# Shaping an antibody against an archaeal lipoate–protein ligase

We begin with an antibody Fv lying across the strands and neighbouring loops of an archaeal lipoate–protein ligase, or possibly one domain of it. Nothing here is measured: every structure and outcome is predicted.

Target: MKNIKEVNGYSVGEIKASKYLRVVLRKKDDNVIEDIKIIGDFFAFPESAVDSLEDDLKGKTLEEALNIVEGYDVIFTGITKEDLKNAIKQAFKGGKNL

Starting design: VH: QVQLQESGPGLVKPSETLSLTCAVSGYSITSFYAWGWIRQPPGKGLEWIGSIDRDGDTYYNPSLKSRVTISVDTSKNQFSLKLSSVTAADTAVYYCAGRYLDDLSFSNWGQGTLVTVSS VL: QSVLTQPPSVSAAPGQKVTISCSGSSSKVDLFTLSWYQQLPGTAPKRLIYDIDKRASGIPDRFSGSKSGTSATLGITGLQTGDEADYYCGTKDRTKGWVFGGGTKLEIK

Predicted complex (target, then binder):
């Protein structure tokens, strides 16, 4: 298991569930998500939900982001919404002092 | 220490099924996250064919999807490729490759085997 | 229509440095999992770089990776004649699965 804190200036959160899940994000002003990508070999339905979720998480604080994930209209296979929330928390904690 | 070795017929007739096996040694096949097949036509680039992960879920190149089957035999420490209805365009060196648990890249590669599709 | 675009070839003298670019053509191309592979003549590919900028085990530090915008770059310094090879980038695309760039031939002159 690799413990990556940063990739190319982005903070990384990573969960090794049934499928691989990685979140990379960049924070603005230590407080909000400026950019985020949700990466892995999990499945999501509908197909476009991950793209939509990434867009909706921009500009959000950690608390707001976690609430959005919990209520999002998406079904995951291979990971859970809890796995995703934990990966976001991990990424938000690391790599802040860019 | 992990070694991958492709095997199978080097000559396949058009319209038949190309069938290859990758034997994994030095490690249990269940220790990798996923396994894949990549091919390279002579003088050309690499093309991903498909992968299978340790849960048995398959991922196929959309351009080949209808013709590809990838499977794992954990008791033999092997995984395999079948590509149906082959044509001369399927002539290539075929590589098997593994993806270890800590990234999404192909960390380990076999030596490759040339498969020629010819009458 | 390549998902990842690389220059077809680059050349340099021994001891010099080169960069090889890899540009994604779709917003669904995941550059954060981008990896680089070296294929010496007549051999299987070997992974050089994963996760944009992480060297694979045993790869000397004269090989490096980076990203700027929608493009990833492989850097090779202190070029040796043994570096003459084809170089491929690869990453996961959300809709096409795994994709490779078209490859870049490095000639050492």
């Amino acid at each position: 298991m690799k413990n990556i804190k940063e990739v190319n200036g982005y903070s990384v959160g990573e969960i090794k569930a049934s499928k691989y899940l990685r979140v990379v994000l960049r924070k603005k002003d230590d407080n909000v998500i400026e950019d985020i990508k949700i990466i892995g070999d999990f499945f999501a339905f509908p197909e476009s939900a991950v793209d939509s979720l990434e867009d909706d998480l921009k500009g959000k604080t950690l608390e707001e982001a976690l609430n959005i994930v919990e209520g999002y209209d998406v079904i995951f296979t291979g990971i859970t919404k809890e796995d995703l929330k934990n990966a976001i928390k991990q990424a938000f904690k690391g790599g802040k002092n860019l | 220490q992990v070694q991958l070795q492709e095997s199978g017929p080097g000559l396949v007739k058009p319209s038949e099924t190309l069938s290859l096996t990758c034997a994994v040694s030095g490690y249990s096949i269940t220790s990798f996250y996923a396994w894949g097949w990549i091919r390279q036509p002579p003088g050309k680039g690499l093309e991903w064919i498909g992968s299978i992960d340790r849960d048995g879920d398959t991922y196929y190149n959309p351009s080949l999807k209808s013709r590809v089957t990838i499977s794992v035999d954990t008791s033999k420490n092997q995984f395999s490729l079948k590509l149906s209805s082959v044509t001369a365009a399927d002539t290539a060196v075929y590589y098997c490759a593994g993806r270890y648990l800590d990234d999404l890249s192909f960390s380990n590669w076999g030596q490759g085997t040339l498969v020629t599709v010819s009458s | 229509q390549s998902v990842l675009t690389q220059p077809p070839s680059v050349s340099a003298a021994p001891g010099q440095k080169v960069t090889i670019s890899c540009s994604g053509s779709s917003s669904k191309v995941d550059l954060f999992t981008l990896s680089w592979y070296q294929q010496l003549p007549g051999t299987a590919p070997k992974r050089l770089i994963y996760d944009i900028d992480k060297r694979a085990s045993g790869i000397p530090d004269r090989f490096s990776g980076s990203k700027s915008g929608t493009s990833a770059t492989l850097g090779i310094t202190g070029l040796q004649t043994g570096d003459e090879a084809d170089y491929y980038c690869g990453t996961k695309d959300r809709t096409k699965g795994w994709v490779f760039g078209g490859g870049t031939k490095l000639e050492i002159k």

Numbering is sequential along each chain. Three heavy-chain aspartates surround target Lys19, while heavy-chain Arg99 and light-chain Lys92 pair with target Asp41. Heavy-chain Leu104 rests on target Tyr20, light-chain Phe32 covers a largely hydrophobic patch, and light-chain Arg94 reaches an acidic helix.

Each candidate is built on, and compared with, the best design so far, which we call the reference.

## 1. Light-chain F32I

Light-chain Phe32 lies against target Tyr10, Val24, Lys37 and Ile39. In the F32I variant, the predicted interaction is weakened. Isoleucine picks up target Val7 but gives up Ile39, and other light-chain contacts with target Val7 and Asn8 disappear. A broad ring probably spans this patch better.

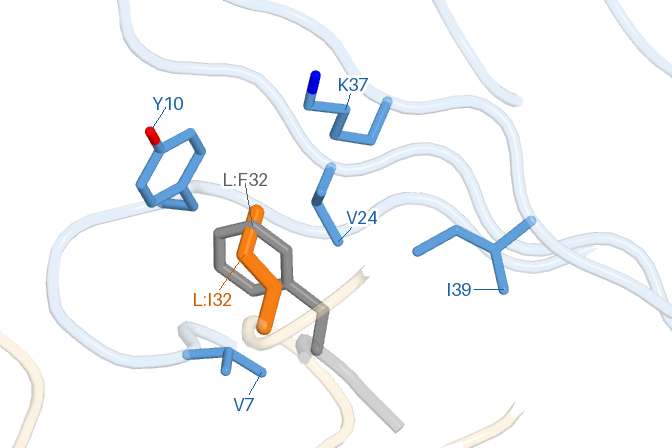
Light-chain F32I, with the old side chain gray, the new one orange, and target Val7, Tyr10, Val24, Lys37 and Ile39 blue. In every panel, a dashed line is a polar contact in that particular model; the text follows the consensus of the predictions, so the two can differ.

## 2. Heavy-chain R54Y

Heavy-chain Arg54 only grazes target Ala17. Per the model, binding after R54Y moves downward from the reference. The variant cannot be placed reliably, so contacts offer no explanation.

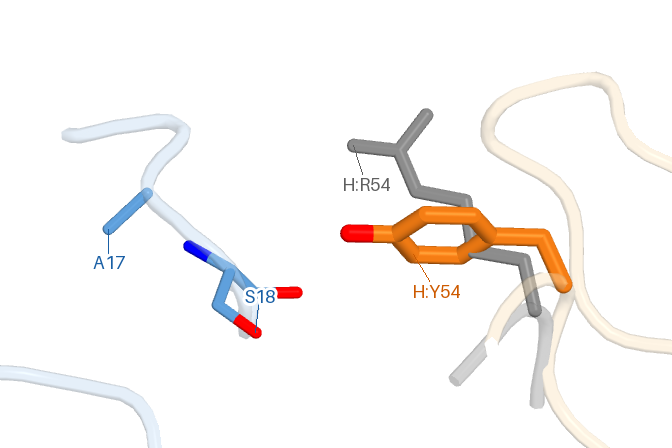
Heavy-chain R54Y, laid onto the reference pose, near target Ala17 and Ser18.

## 3. Heavy-chain L101F + L104F + light-chain R94K

Heavy-chain Leu101 skims target Lys16, and heavy-chain Leu104 touches target Tyr20. Light-chain Arg94 meets target Val50, Asp51, Glu54 and the Ile38 backbone. So, this candidate versus the reference: it is predicted to bind tighter, and all three mutations carry forward.

Heavy-chain Phe101 now covers target Lys16, Lys19 and Tyr20, while heavy-chain Phe104 spreads over target Tyr20, Arg22, Ile39 and Gly40. The new lysine keeps only the two salt bridges. Wider aromatic packing is the likely benefit, though no mutation is tested alone.

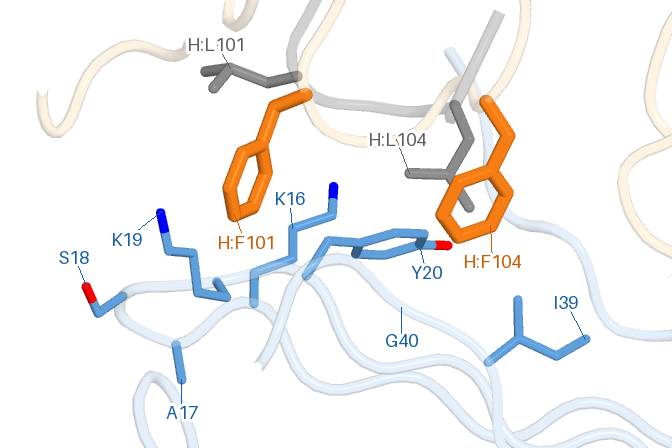
Heavy-chain L101F + L104F beside target Lys16, Lys19, Tyr20, Ile39 and Gly40.

## 4. Heavy-chain D57Y + light-chain D53L + K54R

Heavy-chain Asp57 pairs with target Lys19 and touches Phe43. Light-chain Asp53 and Lys54 hydrogen-bond to the target backbone at Asn8 and Glu6. When evaluated, these mutations hurt predicted binding badly.

The tyrosine still touches target Phe43 and the leucine finds Val7, but all three original polar links are gone. Packing seems a poor substitute, although we cannot divide the blame.

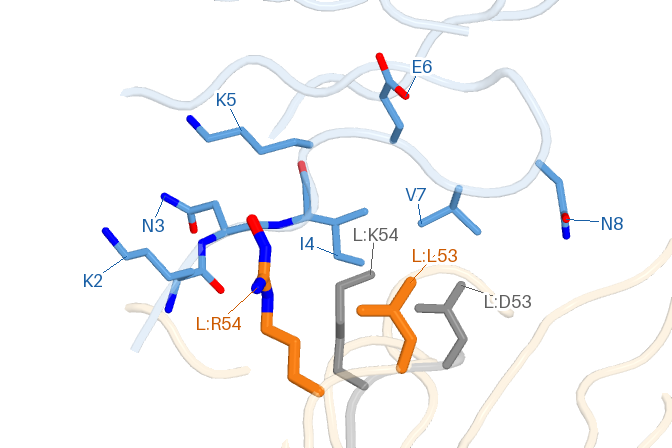
Light-chain D53L + K54R along target Lys2 through Asn8.

## 5. Heavy-chain D57L + F101Y + light-chain T33N

Heavy-chain Asp57 and Phe101 both contact target Lys19, and light-chain Thr33 brushes target Ile39. Relative to the reference, this candidate is expected to bind far worse.

The asparagine gains a hydrogen bond to target Arg22, but heavy-chain Phe104 loses its packing there. Salt bridges from heavy-chain positions 57 and 102 to target Lys19 and Lys16 also vanish. These losses plausibly outweigh the new contacts.

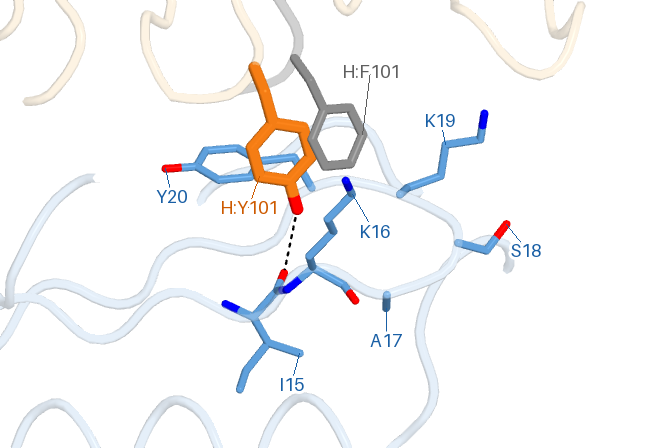
Heavy-chain F101Y near target Lys16, Lys19 and Tyr20.

## 6. Heavy-chain F104L + light-chain K28D

Heavy-chain Phe104 spans target Tyr20, Arg22, Ile39 and Gly40, while light-chain Lys28 just reaches target Asp51. Following F104L + K28D, the antibody is predicted to bind much less tightly.

Leucine retains only target Tyr20, and heavy-chain Phe101 loses packing too. The new aspartate also puts negative charge beside target Asp51. Both poorer filling and repulsion could contribute.

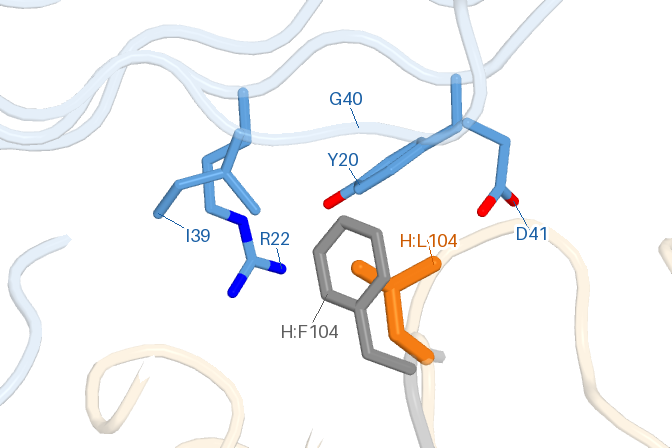
Heavy-chain F104L among target Tyr20, Arg22, Ile39, Gly40 and Asp41.

## 7. Heavy-chain R99K + D102N

Heavy-chain Arg99 and Asp102 form salt bridges with target Asp41 and Lys16, respectively. In this variant, the modelled interaction is greatly weakened.

Both bridges disappear, though the asparagine packs against target Tyr20 and makes a backbone hydrogen bond to it. Notice that the new lysine keeps the charge yet finds no lasting partner. Arginine's reach and forked tip may matter, but this pair cannot establish that.

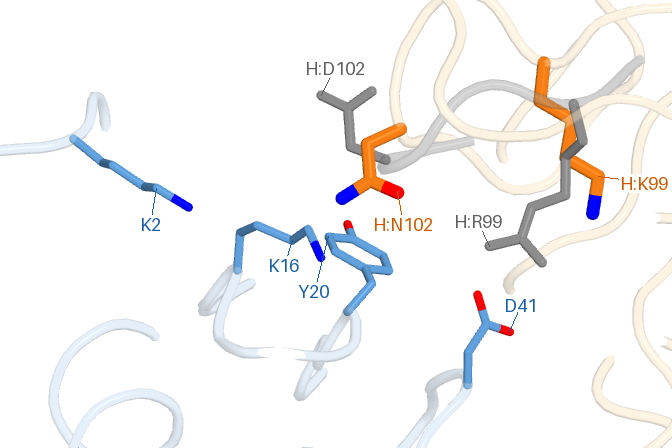
Heavy-chain R99K + D102N with target Lys16, Tyr20 and Asp41.

## 8. Heavy-chain D102G

Now heavy-chain Asp102 changes alone. It pairs with target Lys16 and leans on Tyr20. Per the model, binding after D102G moves upward, and this becomes our reference.

Glycine trades those contacts for a backbone hydrogen bond to target Arg22. Its flexibility may let the loop settle more favorably, and an exposed salt bridge often contributes little because water competes for both charges.

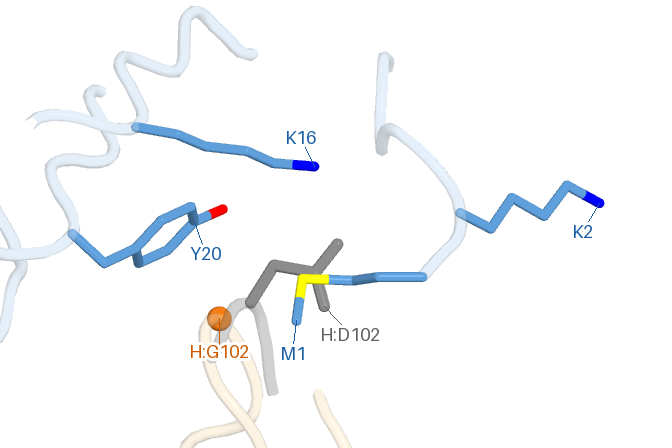
Heavy-chain D102G near target Met1, Lys2, Lys16 and Tyr20.

## 9. Heavy-chain G102E + light-chain A56P

Heavy-chain Gly102 holds that bond to target Arg22, while light-chain Ala56 has no persistent target contact. So, this candidate versus the reference: it is predicted to bind more weakly.

Glutamate restores the bridge to target Lys16 but loses the backbone bond, which again looks the more valuable. The proline stays clear of the target, yet a light-chain bond to target Asn8 disappears, so it may contribute indirectly.

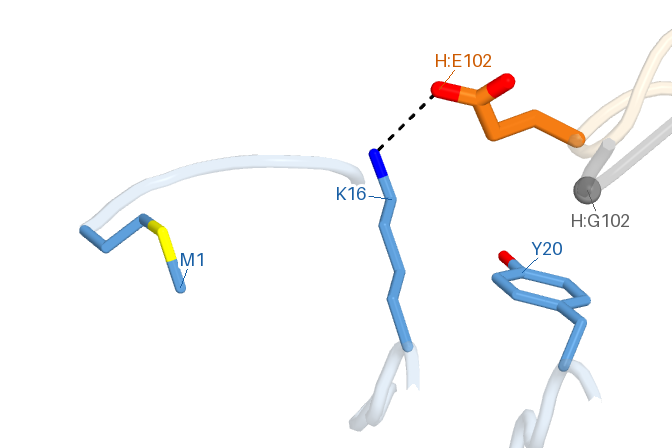
Heavy-chain G102E near target Met1, Lys16 and Tyr20.

## 10. Heavy-chain D55P

Heavy-chain Asp55 is one of the three acids around target Lys19. When evaluated, D55P neither clearly helps nor hurts predicted binding, so the reference stays.

Proline packs against that lysine, and heavy-chain Tyr59 adds a hydrogen bond to it. With two acids remaining, these contacts may make up for the missing bridge.

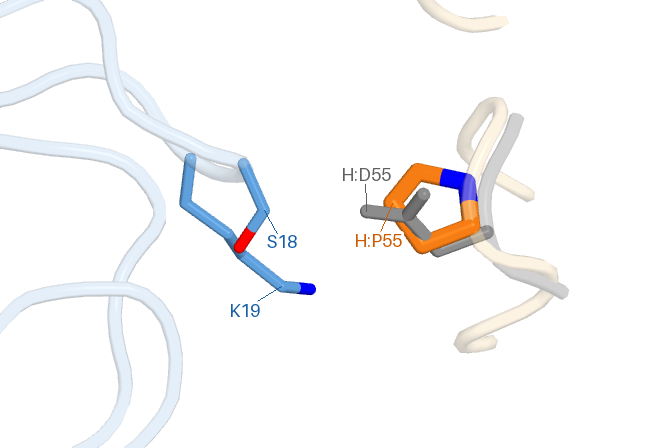
Heavy-chain D55P beside target Ser18 and Lys19.

## 11. Heavy-chain F104W

We return to heavy-chain Phe104, seated among target Tyr20, Arg22, Ile39 and Gly40. Relative to the reference, F104W is expected to bind worse.

Tryptophan keeps those contacts and even hydrogen-bonds to target Asp41, but the light chain loses its bonds to target Glu6 and Asn8. Perhaps the larger ring shifts how the whole antibody sits.

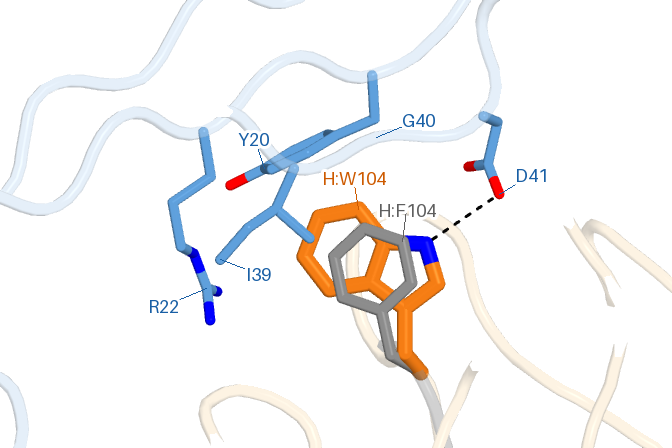
Heavy-chain F104W among target Tyr20, Arg22, Ile39, Gly40 and Asp41.

## 12. Heavy-chain Y33I + Y59S + light-chain D30L

Heavy-chain Tyr33 rests on target Asp41, while heavy-chain Tyr59 bonds to that residue's backbone and touches target Phe43. Light-chain Asp30 grazes target Ile39. Following these mutations, the antibody is predicted to bind less tightly.

Leucine gains packing on target Ile39, but the isoleucine scarcely reaches Asp41 and the serine disengages. Losing the two rings probably costs more than the leucine returns.

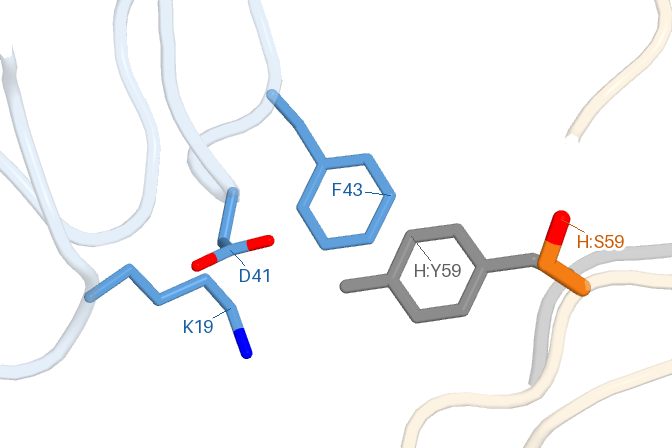
Heavy-chain Y59S near target Lys19, Asp41 and Phe43.

## 13. Heavy-chain Y33A

Here only heavy-chain Tyr33, lying against target Asp41, changes. In the Y33A variant, the computed interaction is weakened. Alanine makes no lasting contact and the other contacts hold, suggesting that the tyrosine's own packing is useful.

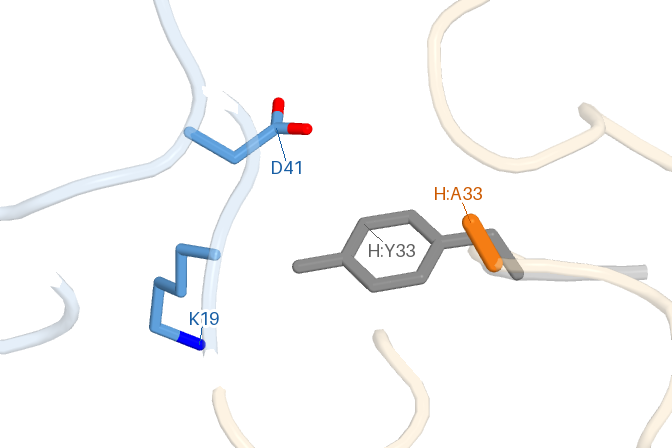
Heavy-chain Y33A near target Lys19 and Asp41.

## 14. Heavy-chain D53K + F104L + light-chain K54M

Heavy-chain Asp53 pairs with target Lys19, heavy-chain Phe104 covers the strands around target Tyr20, and light-chain Lys54 bonds to the target's Glu6 backbone. Per the model, binding after these mutations moves sharply downward.

No dependable pose emerges. We can only suspect that placing a lysine near target Lys19 adds repulsion to the loss of the ring and a hydrogen-bond donor.

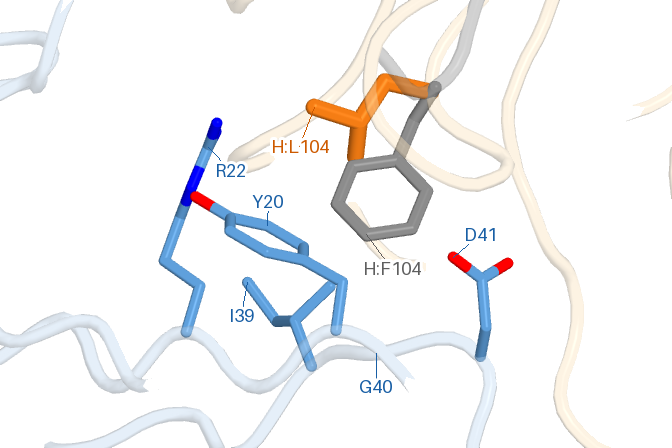
Heavy-chain F104L, laid onto the reference pose, with target Tyr20, Arg22, Ile39, Gly40 and Asp41.

## 15. Heavy-chain R99Y + F101I + light-chain F32L

Heavy-chain Arg99 pairs with target Asp41, heavy-chain Phe101 covers target Lys16, Lys19 and Tyr20, and light-chain Phe32 fills the patch around target Val24. So, this candidate versus the reference: it is predicted to bind far more weakly.

Its placement is too uncertain to read contacts from. Removing a charge and two well-seated rings plausibly loosens several anchors at once.

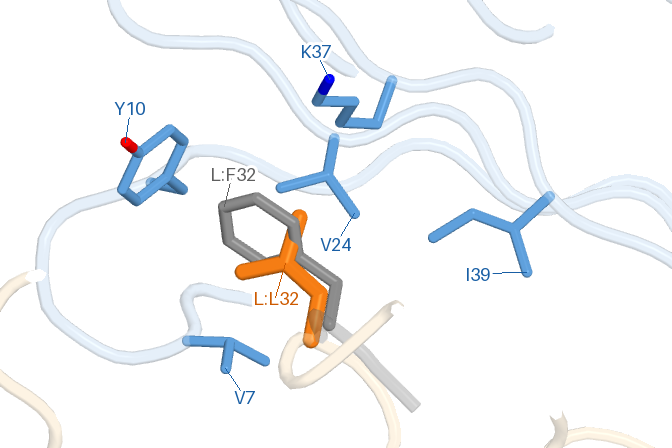
Light-chain F32L with target Val7, Tyr10, Val24, Lys37 and Ile39.

## 16. Heavy-chain Y33Q + light-chain I52A + D53E

Heavy-chain Tyr33 touches target Asp41. Light-chain Ile52 lies on target Val7 and Asn8, and light-chain Asp53 bonds to the latter's backbone. When evaluated, this combination hurts predicted binding.

Glutamine hardly reaches target Asp41, both new light-chain residues disengage, and other bonds to target Glu6 and Asn8 go too. Fresh contacts from light-chain Lys28 to the target helix apparently fail to compensate.

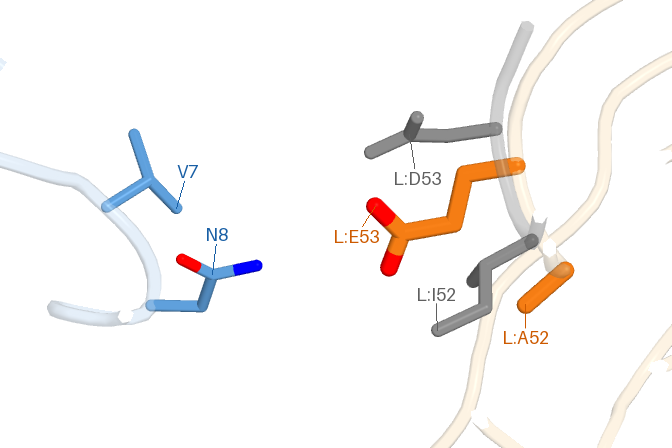
Light-chain I52A + D53E beside target Val7 and Asn8.

## 17. Heavy-chain F104G

This mutation removes the side chain of heavy-chain Phe104, which contacts target Tyr20, Arg22, Ile39 and Gly40. Relative to the reference, F104G is expected to bind far worse.

Glycine holds no stable contact, and heavy-chain packing on target Lys19 and Phe43 falls away, although heavy-chain Tyr33 gains hydrogen bonds. The ring probably both fills space and positions its neighbours.

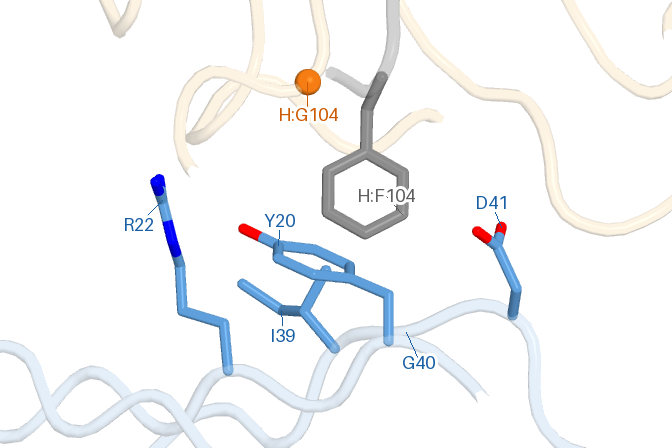
Heavy-chain F104G among target Tyr20, Arg22, Ile39, Gly40 and Asp41.

## 18. Heavy-chain Y59L + light-chain K94R

Heavy-chain Tyr59 contacts target Phe43 and the Asp41 backbone. Light-chain Lys94 touches target Val50 and pairs with Asp51 and Glu54. Following Y59L + K94R, the antibody is predicted to bind more tightly, and both mutations are kept.

Arginine preserves the helix contacts and recovers its hydrogen bond to the target's Ile38 backbone. The leucine finds no steady partner, and light-chain bonds to target Glu6 and Asn8 are lost. The recovered bond is a plausible reason for the gain, but neither mutation is isolated.

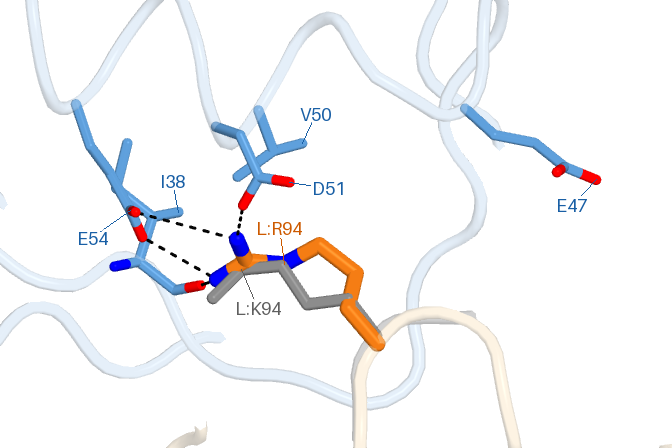
Light-chain K94R with target Ile38, Val50, Asp51 and Glu54.

## The resulting design

Candidate 18 is the best overall, with a confidently modelled interface and predicted binding far better than at the start. It carries heavy-chain Y59L + L101F + D102G + L104F, while the light chain is back to its original sequence.

Final design: VH: QVQLQESGPGLVKPSETLSLTCAVSGYSITSFYAWGWIRQPPGKGLEWIGSIDRDGDTLYNPSLKSRVTISVDTSKNQFSLKLSSVTAADTAVYYCAGRYFGDFSFSNWGQGTLVTVSS VL: QSVLTQPPSVSAAPGQKVTISCSGSSSKVDLFTLSWYQQLPGTAPKRLIYDIDKRASGIPDRFSGSKSGTSATLGITGLQTGDEADYYCGTKDRTKGWVFGGGTKLEIK

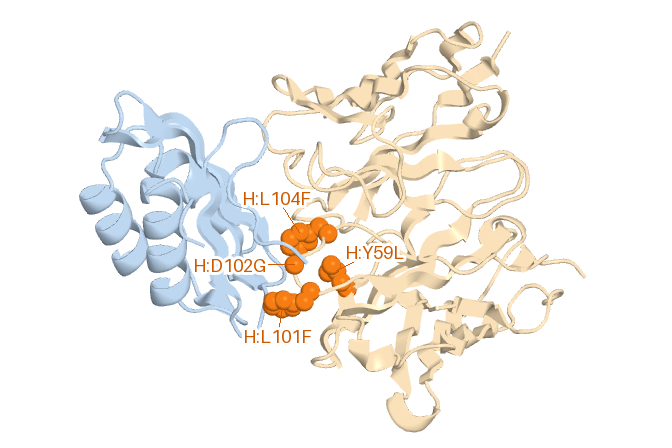
The whole final complex, with the target pale blue, the antibody pale orange, and side chains that differ from the start as orange spheres.

## What this target wants from a binder

The predictions favor aromatic rings of the right size. Heavy-chain position 104 is the clearest case: phenylalanine fits over target Tyr20, Ile39 and Gly40, while tryptophan fares worse and glycine far worse. Light-chain Phe32 and heavy-chain Tyr33 also have support from single mutations, and heavy-chain Phe101 from combinations. At heavy-chain position 102, glycine with a backbone bond to target Arg22 is preferred to an acid reaching target Lys16.

Around that packing, the favored designs match the target's charges, though the evidence comes from combined mutations and modelled contacts. Heavy-chain Asp53 and Asp57 face target Lys19, heavy-chain Arg99 and light-chain Lys92 face target Asp41, and light-chain Arg94 meets the acidic helix. Heavy-chain positions 55 and 59 appear more tolerant.

The predictions argue against shrinking the central rings, placing like charges together, or giving up several polar anchors for packing. They also caution against judging a mutation by its own contacts alone, since a local gain can come with losses across the interface.